# Side-chain edits in a minibinder against shikimate dehydrogenase

The target was shikimate dehydrogenase (NADP(+)) from Pseudomonadota: MHNHSTVNYAVLGNPIQHSKSPQIHTLFSEQTGIALEYQAIEVPINEFASYVKLFSSQGGKGLNITVPFKEDAYSLCTTLTDRAELSGSVNTLRFDNGMNIYGDTTDGQGLLNDLVANHNIRLEDKSILILGAGGTVKSILERLLEQKTKEIIIVNRTISRAKDLEKKFGKKNCVRAYSYNDLPNHSFDIIINGTSLSLSAEIPPISKTNINENTFCYDLMYSDKETAFTKWAIENGALKATDGLGMLVEQAAESFMFWHGTKPDTMPIIKALRDSNT

The starting design was a 92-residue minibinder: MIKPEEGDRTVFEAPAEDNPNATNEFVLDFKDGIAAVSMYRYDKDGKLLFVFYDFFSYEEFDELFGSVPDEDLHRALRDFLLEDDEDSFGFQ

Modelled complex:
């Protein structure tokens, strides 16, 4: 007996071949005993909405959505979580047997879980430097502002996008925007790299004066080895630097919980993924 | 120098100077007052590795890139997209 849909879950993107999500969700299934078939599926750019509808009609239960479809996914949802509604971006879909498409966004919570639970970082009363002002930075910013931080400085080559975030959030919070040329010459408790510059073996043009021996550095990108940013941070005296593999696993766990009502234990899976990258 | 003209679509390739075996393909699509800019990065075998994209008004596009010489445009677009694209955490 053959079903036109051979999987209940998938990640949709283009390109998709480098996705770790199938491996991560397989590990969650093994740990929890909840059966899950999960594949990475490349969808042509102009076929996203029709593919989602077909997937659902063939018995699909849930999807993750990555580049470039997150805003398209937002537009398809009949119901959104509060955090997805605020962000305008969806990386997680759930289907019922009716016409409902439930959407969530897990990136911001994934980062928060990795920082707080996995790295034991207290964000209260901390100074935070965020590099970049792209879509992912916007999503994590809303979650960080809930943590009673001392200040958040956003620095970006194109100052206008950082200034938009300052206008949106700065009246009630300590959020300030700078260009790299105008960045204050002092150190921070936490530096978050929200750029993709590590793909080019580059770092944003900050200086070692922005780091001290107590600074924790986090790269939202991840790599089999250290990223250019995490290497630079350690070489210049940061207390600790880590990449976004933990955030990747934590955002996937939030999706798993959205689908199944059970959150997996993420630390063994993060450890397994880091050990396999030796 | 490129200017946003309604209805224009421009496609060009350039080496990914940060990886000697990779190529970037840029797609600039000007429609309905929106400049949609994409960079597709391919490996040496022609496999697509990454896509980066962003959207600009024509005024924003011209302010950011309108004075960039044609031979430097690929680098300016790459640098912007690596820093500020819509999804810098994109390969989940």
């Amino acid at each position: 007996m053959h079903n036109h849909s051979t999987v209940n879950y998938a990640v949709l993107g283009n390109p998709i071949q480098h996705s770790k999500s199938p491996q991560i969700h397989t590990l969650f299934s093994e740990q929890t005993g909840i059966a899950l078939e999960y594949q990475a599926i490349e969808v042509p750019i102009n076929e996203f909405a029709s593919y989602v509808k077909l997937f659902s009609s063939q018995g699909g239960k849930g999807l993750n959505i990555t580049v470039p479809f997150k805003e398209d996914a937002y537009s398809l949802c009949t119901t959104l979580t509060d955090r997805a509604e605020l962000s305008g971006s969806v990386n997680t879909l759930r289907f019922d047997n009716g016409m409902n498409i439930y959407g969530d966004t897990t990136d911001g919570q994934g980062l928060l879980n990795d920082l707080v639970a996995n790295h034991n970082i207290r964000l209260e009363d901390k100074s935070i430097l965020i590099l970049g002002a792209g879509g992912t930075v916007k999503s994590i910013l809303e979650r960080l502002l809930e943590q009673k931080t001392k200040e958040i400085i956003i620095v970006n080559r194109t100052i206008s996008r950082a200034k938009d975030l300052e206008k949106k959030f700065g009246k009630k919070n300590c959020v300030r925007a700078y260009s790299y040329n105008d960045l204050p010459n002092h150190s921070f408790d936490i530096i978050i790299n929200g750029t993709s510059l590590s793909l080019s073996a580059e770092i944003p043009p900050i200086s070692k004066t922005n780091i001290n021996e107590n600074t924790f550095c986090y790269d939202l990108m991840y790599s089999d080895k250290e990223t250019a940013f995490t290497k630079w941070a350690i070489e210049n005296g940061a207390l600790k630097a880590t990449d976004g593999l933990g955030m990747l696993v934590e955002q996937a766990a939030e999706s798993f919980m959205f689908w199944h009502g059970t959150k997996p234990d993420t630390m063994p899976i993060i450890k397994a993924l880091r050990d396999s990258n030796t | 120098m490129i200017k946003p003209e309604e209805g224009d679509r421009t496609v060009f390739e350039a080496p990914a100077e940060d990886n000697p075996n990779a190529t970037n393909e840029f797609v600039l699509d000007f429609k309905d007052g929106i400049a949609a800019v994409s960079m597709y990065r391919y490996d040496k075998d022609g496999k697509l590795l990454f896509v980066f994209y962003d959207f600009f008004s024509y005024e924003e596009f011209d302010e950011l890139f309108g004075s960039v010489p044609d031979e430097d445009l690929h680098r300016a677009l790459r640098d912007f997209l690596l820093e500020d694209d819509e999804d810098s955490f994109g390969f989940q």

The site combined the target's basic K70, R157 and R161, the backbone around A133 and G135, and nonpolar surfaces at P15, V67, P68, L197, L199 and L220. The binder met it mainly with its fourth strand, its second helix and its C-terminal loop. All structures were modelled, so every effect on binding is a prediction rather than a measurement. Each step was made from, and compared with, the best design so far.

## 1. F56W

Binder F56, on the fourth strand, only grazed target R161 before it was enlarged to tryptophan. The predicted effect was negative, and the edit was dropped. The variant could not be placed reliably on the target; the larger ring may have been hard to accommodate.

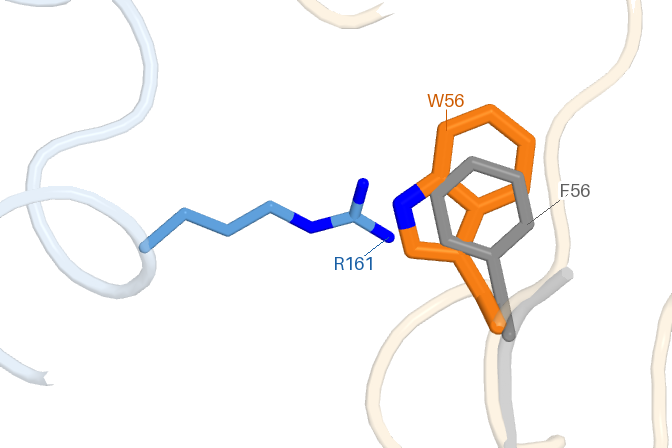
F56W laid onto the earlier pose beside target R161, with the old side chain gray, the new one orange and the target blue. In every panel, a dashed line is a polar contact in that particular model; the text goes by what most predictions agree on, which may be fewer bonds.

## 2. F89E

In the binder's terminal loop, F89 rested against target T136 and L220. With glutamate there, the design was predicted to bind more weakly, so phenylalanine stayed. No dependable pose emerged, but a charged group would plausibly be a poor substitute for a ring lying against leucine.

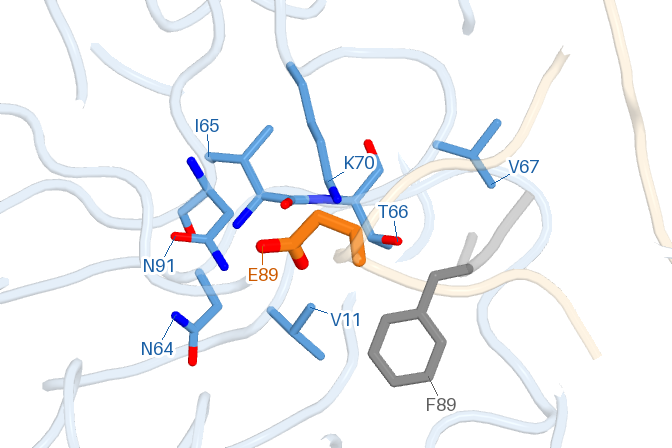
F89E laid onto the earlier pose, with target residues including T66, V67 and K70.

## 3. Y53I

Isoleucine replaced binder Y53, a strand residue that covered target V67 and P68. The variant was inferior by the score and was set aside. Its binding geometry was uncertain. A short, branched side chain may not span the valine and proline as a flat ring can.

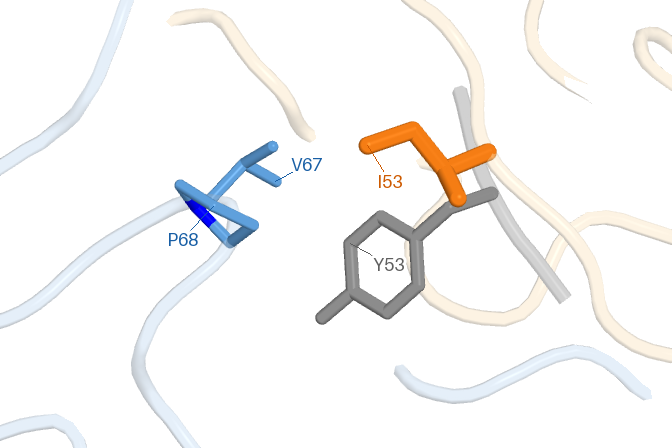
Y53I beside target V67 and P68.

## 4. E86D

Binder E86 made a backbone-to-backbone hydrogen bond with target G135 and lay near the like charge of target E71. When it was shortened to aspartate, the modelled interface deteriorated, and the starting design stood. The charge was unchanged, which suggests that reach mattered in this version of the loop, though there was no reliable pose to confirm it.

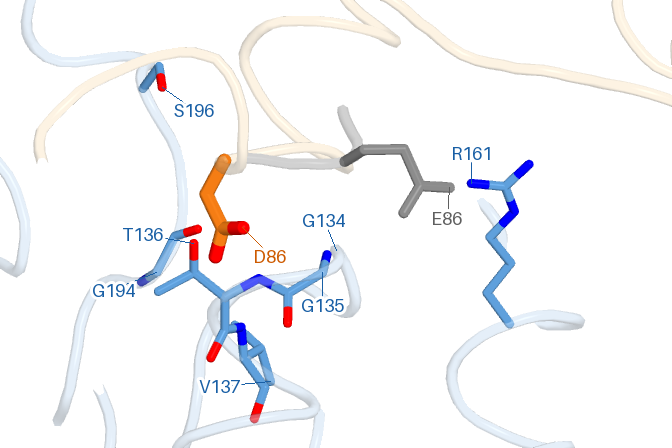
E86D laid onto the earlier pose, with target residues including G134, G135 and T136.

## 5. L82T

Threonine took the place of binder L82, which lay against target S196 and L197 from the second helix and shared a backbone hydrogen bond with S196. The predicted effect was strongly negative, and leucine was retained. The new contacts could not be established. Threonine offers less nonpolar surface and suits helices less well, and either could have contributed.

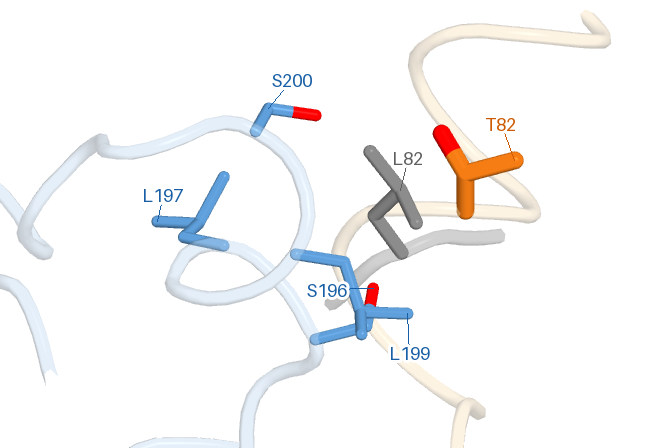
L82T with target S196, L197, L199 and S200.

## 6. D87P

Binder D87, in the terminal loop, formed a salt bridge with target K70 and a hydrogen bond with target T136. With proline in its place, the modelled interface improved, and the variant became the best design so far.

P87 lay against target L199, while binder E86 took over the bonds to K70 and T136, touched target V67 and escaped the like charge of target E71. Binder D85 and E86 both lost their backbone bonds to target G135. Proline's restricted backbone probably favored a loop arrangement in which the neighboring acid could do the old one's work.

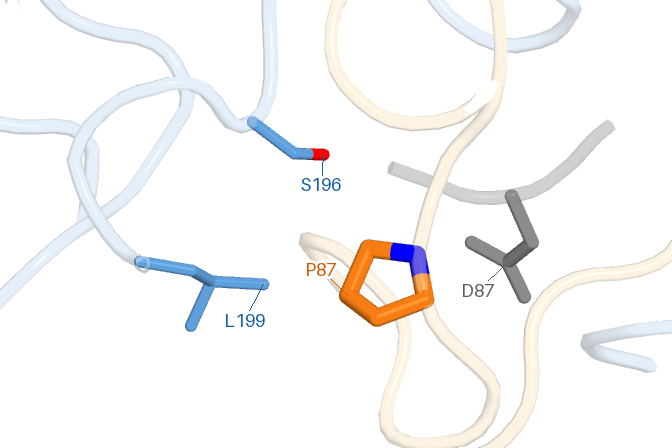
D87P near target S196 and L199, with the old binder laid onto the new pose.

## 7. D84L

At the end of the binder's second helix, D84 hydrogen-bonded to target N156 and the backbone of target A133. The leucine variant was predicted to bind far more weakly and was discarded. It gave no trustworthy pose. A leucine side chain can make neither bond, so the likely cost was leaving these polar groups without a partner.

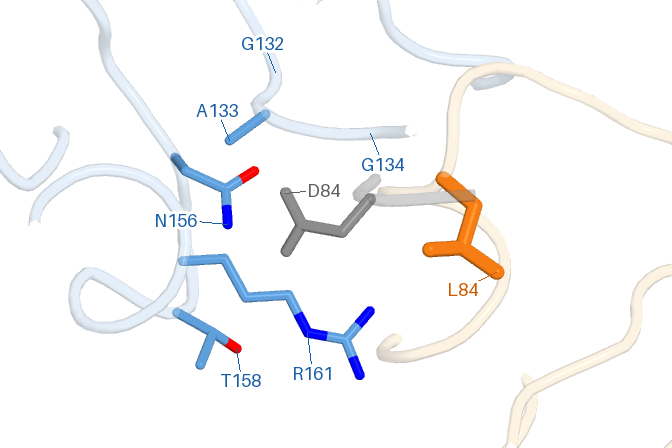
D84L among target residues including A133, N156 and T158.

## 8. D54A and F56L

Two binder strand residues changed together: D54, which formed a salt bridge with target R161, became alanine, and F56, which brushed the same arginine, became leucine. The pair was far inferior by the score, and neither edit was kept. The complex could not be modelled with confidence. Loss of the salt bridge is a plausible cause, but this step could not separate the two edits.

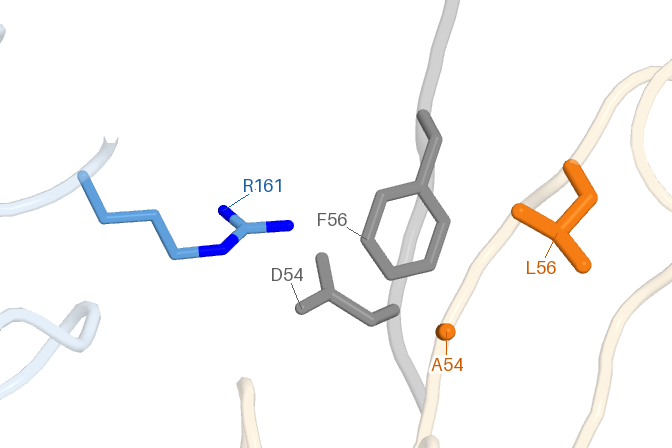
D54A and F56L beside target R161.

## 9. F56M

Binder F56, with its marginal contact to target R161, was changed to methionine. The predicted effect was positive, and the edit was carried forward.

M56 touched R161 just as lightly. Elsewhere, binder D84 gained a hydrogen bond to target T158 and binder P87 met target M221, while binder E83 lost its bond to the backbone of target R157. The contacts at position 56 do not explain the gain, although a flexible chain may have fitted more easily than either aromatic ring.

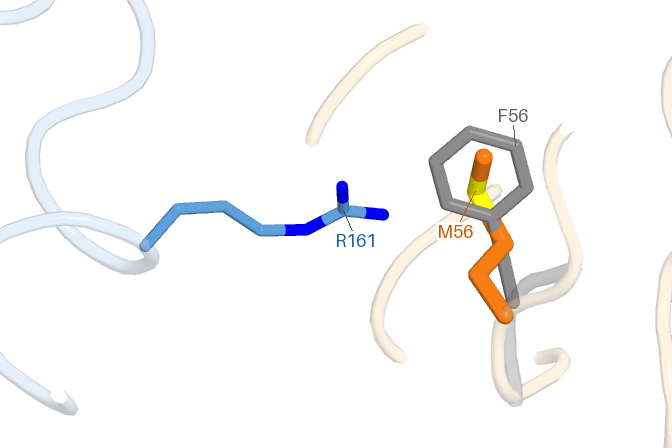
F56M beside target R161.

## 10. F55R

Arginine replaced binder F55, a strand residue with no persistent target contact at this stage. The modelled interface deteriorated sharply, and the edit was rejected.

R55 formed a salt bridge with target D72, and binder Q92 gained a hydrogen bond to target Q251. However, binder Y53 lost its bond to the backbone of target N14, and binder F89 left target L199 and M221. The new charge pair may have come at the price of shifting the binder off other contacts.

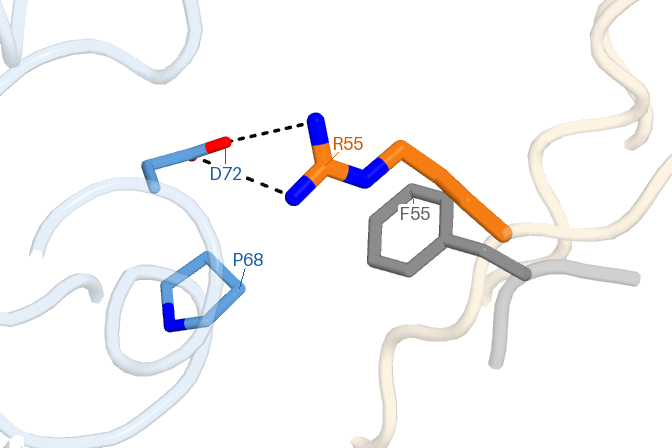
F55R with target P68 and D72.

## 11. Q92L

The binder's last residue, Q92, lay against target T66 and hydrogen-bonded to target D107. With leucine there, the design was predicted to bind more weakly, so glutamine remained.

L92 touched target T66 and Q251 but made no bond to D107. Binder E86 gained a bond to the backbone of target T136, and binder P87 parted from target M221. Nonpolar contact apparently did not repay the loss of the amide's hydrogen bond.

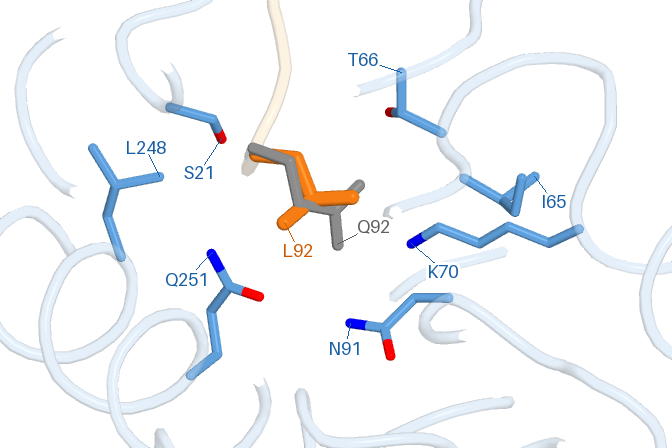
Q92L among target residues including T66, L248 and Q251.

## 12. D85G

Binder D85, at the start of the terminal loop, made a backbone hydrogen bond to target S196 and was reduced to glycine. The variant was far superior by the score and became the best design so far.

G85 itself had no lasting target contact. On either side, binder D84 bonded to the backbone of target A133 and settled against G134, and binder E86 met target G135. Binder L82 lost its packing with target S196 and L197, and binder E83 with L197. Glycine's small size and backbone freedom probably let its neighbors approach the target's glycine-rich stretch; removing one charge from a run of acids may also have helped.

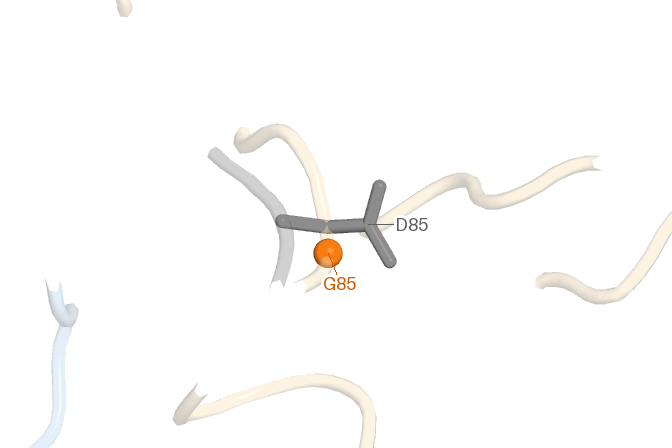
D85G, with no target residue close enough to be drawn.

## 13. P87F

Binder P87, by now only skimming target V67 and S196, was changed to phenylalanine. The predicted effect was strongly negative, and proline stayed.

The new ring made only glancing contact with target V67, S196 and M221. Binder L48 and L82 gained contacts, but binder F89 left target L199, and binder G90 and F91 lost backbone hydrogen bonds to target Y222 and Q251, respectively. Since proline outranked both aspartate and phenylalanine, its value probably lay in shaping the loop.

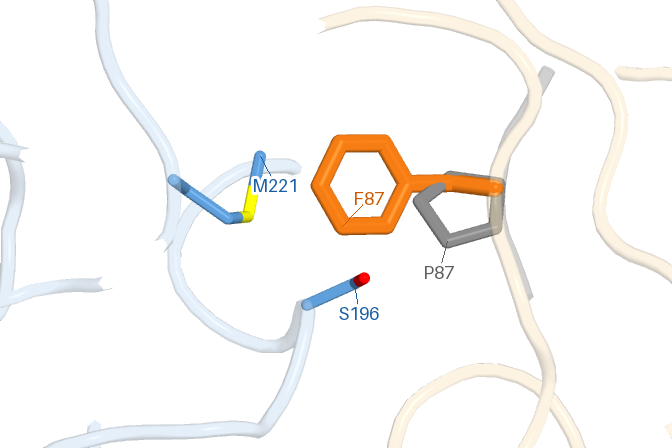
P87F near target S196 and M221.

## 14. A76Q

Glutamine replaced A76, a residue of the binder's second helix with no regular target contact. Predicted binding was essentially unchanged, and the edit was not adopted. Q76 did not engage the target either, which probably explains the tolerance. A salt bridge from binder R78 to target E202 and a contact from binder E83 to target L197 appeared without clear benefit.

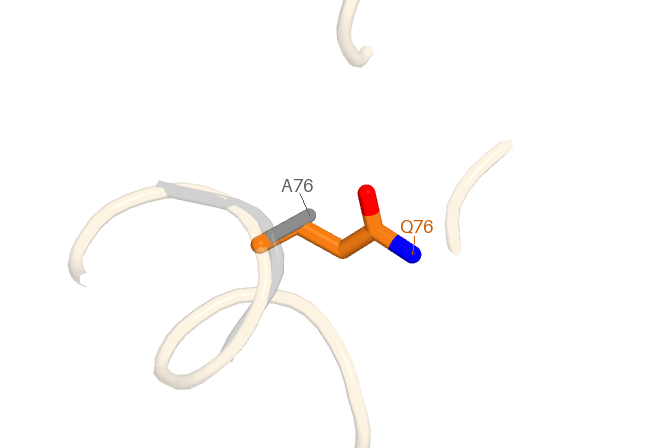
A76Q, with no target residue near enough to be shown.

## 15. D54N

Binder D54, the salt-bridge partner of target R161, was exchanged for asparagine, which is similar in shape but neutral. The variant was predicted to bind far more weakly and was dropped.

N54 scarcely reached R161. Binder F80, D84 and G90 also lost contacts with target T158, G134 and Y222, respectively, though binder L82 regained its packing with target S196. This single edit pointed to the charge at position 54 as important, in keeping with step 8.

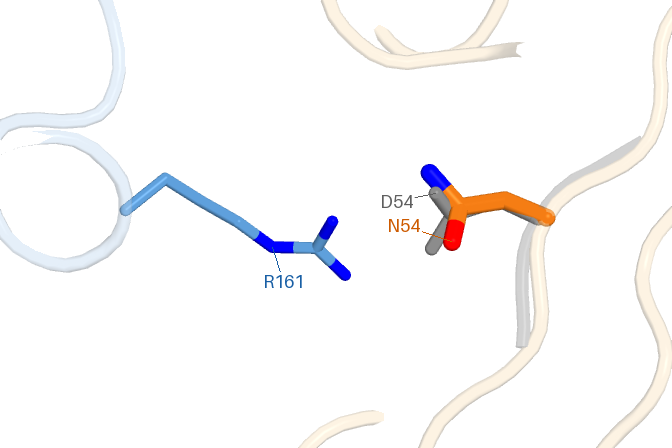
D54N beside target R161.

## 16. F52I and E86D

Binder F52, lying against target S196 and L199, became isoleucine, while binder E86, against target V67 and G135, became aspartate. The modelled interface improved, and both edits were kept.

I52 touched its old partners only lightly, while D86 held on to V67 and hydrogen-bonded to the G135 backbone. Binder R78 paired with target E202, although binder D18 also came near that acid, and binder L82 settled against target S196. Binder D84 lost contact with target G134, and binder F89 and G90 lost backbone bonds to target Y222. E86D alone had been unfavorable in step 4, so the altered loop may have suited it better, or F52I may have supplied the gain. Neither edit can be credited alone.

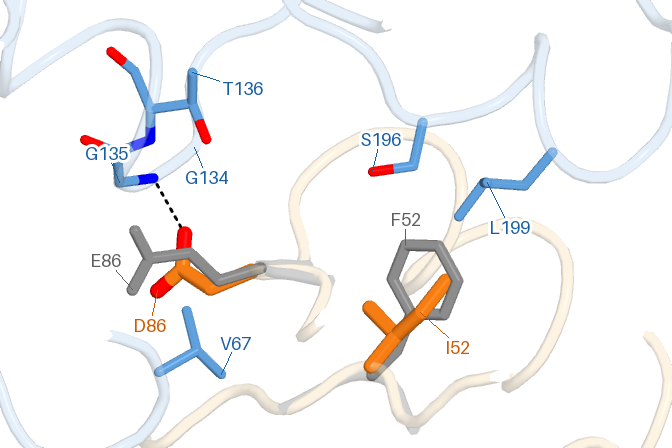
F52I and E86D with target residues including V67, G135, S196 and L199.

## 17. S88Y

In the binder's terminal loop, S88 rested on target P15 and was enlarged to tyrosine. The variant was inferior by the score, so serine remained.

Y88 lay against target P15, I16 and V67 and hydrogen-bonded to the target backbone at I16, Q17 and S19. Meanwhile binder Y53, F89 and F91 lost contact with target I45, H18 and M221, respectively. The tyrosine seems to have made its contacts at the expense of the other aromatic residues.

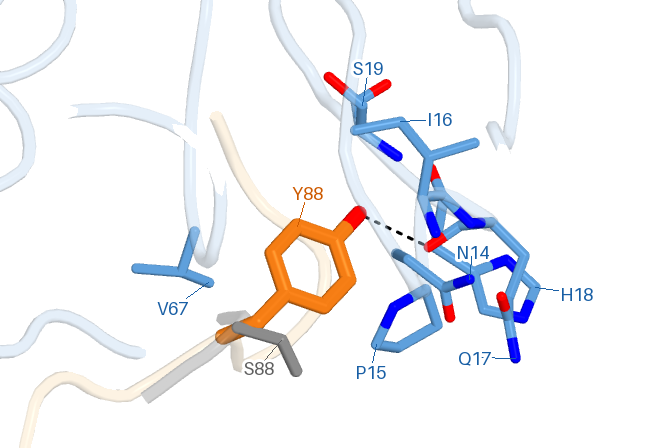
S88Y with target residues including P15, I16, Q17, S19 and V67.

## What the predictions favor

The best design overall came from step 16 and carried F52I, F56M, D85G, E86D and D87P. It was predicted to bind far more tightly than the start, with a confidently modelled interface.

Its sequence was: MIKPEEGDRTVFEAPAEDNPNATNEFVLDFKDGIAAVSMYRYDKDGKLLFVIYDFMSYEEFDELFGSVPDEDLHRALRDFLLEDGDPSFGFQ

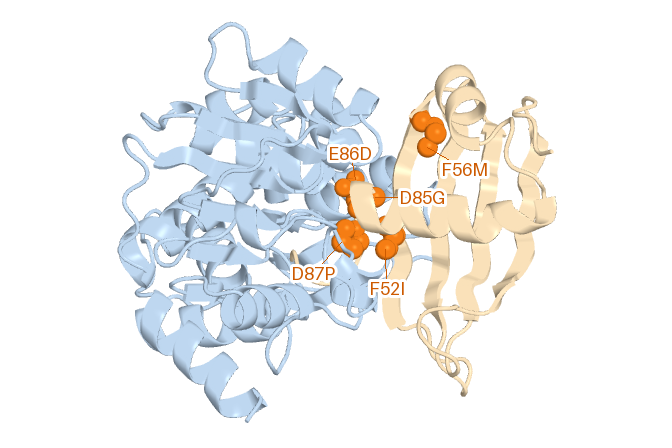
The final complex, with the target pale blue, the binder pale orange and the side chains that differ from the start as orange spheres.

The predictions favor polar binder side chains with specific partners: an acid at 54 for target R161, aspartate at 84 for target N156 and the A133 backbone, and glutamine at 92 for target D107 and the polar groups around it. For packing, they favor an aromatic ring at binder position 53 over target V67 and P68, leucine at 82 against target S196 and L197, and phenylalanine at 89 among target H18, L199, M221 and Y222.

The shape of the binder's terminal loop also appears to matter, with glycine preferred at 85 and proline at 87. Methionine is favored over the aromatic rings tried at 56, while I52 and D86 are supported only as a pair. The edits to avoid are those that strip the polar anchors of their charge or hydrogen bonds, or that shrink or charge the main packing residues. Arginine at 55, phenylalanine at 87 and tyrosine at 88 are also disfavored, since each brought new modelled contacts while established ones were lost.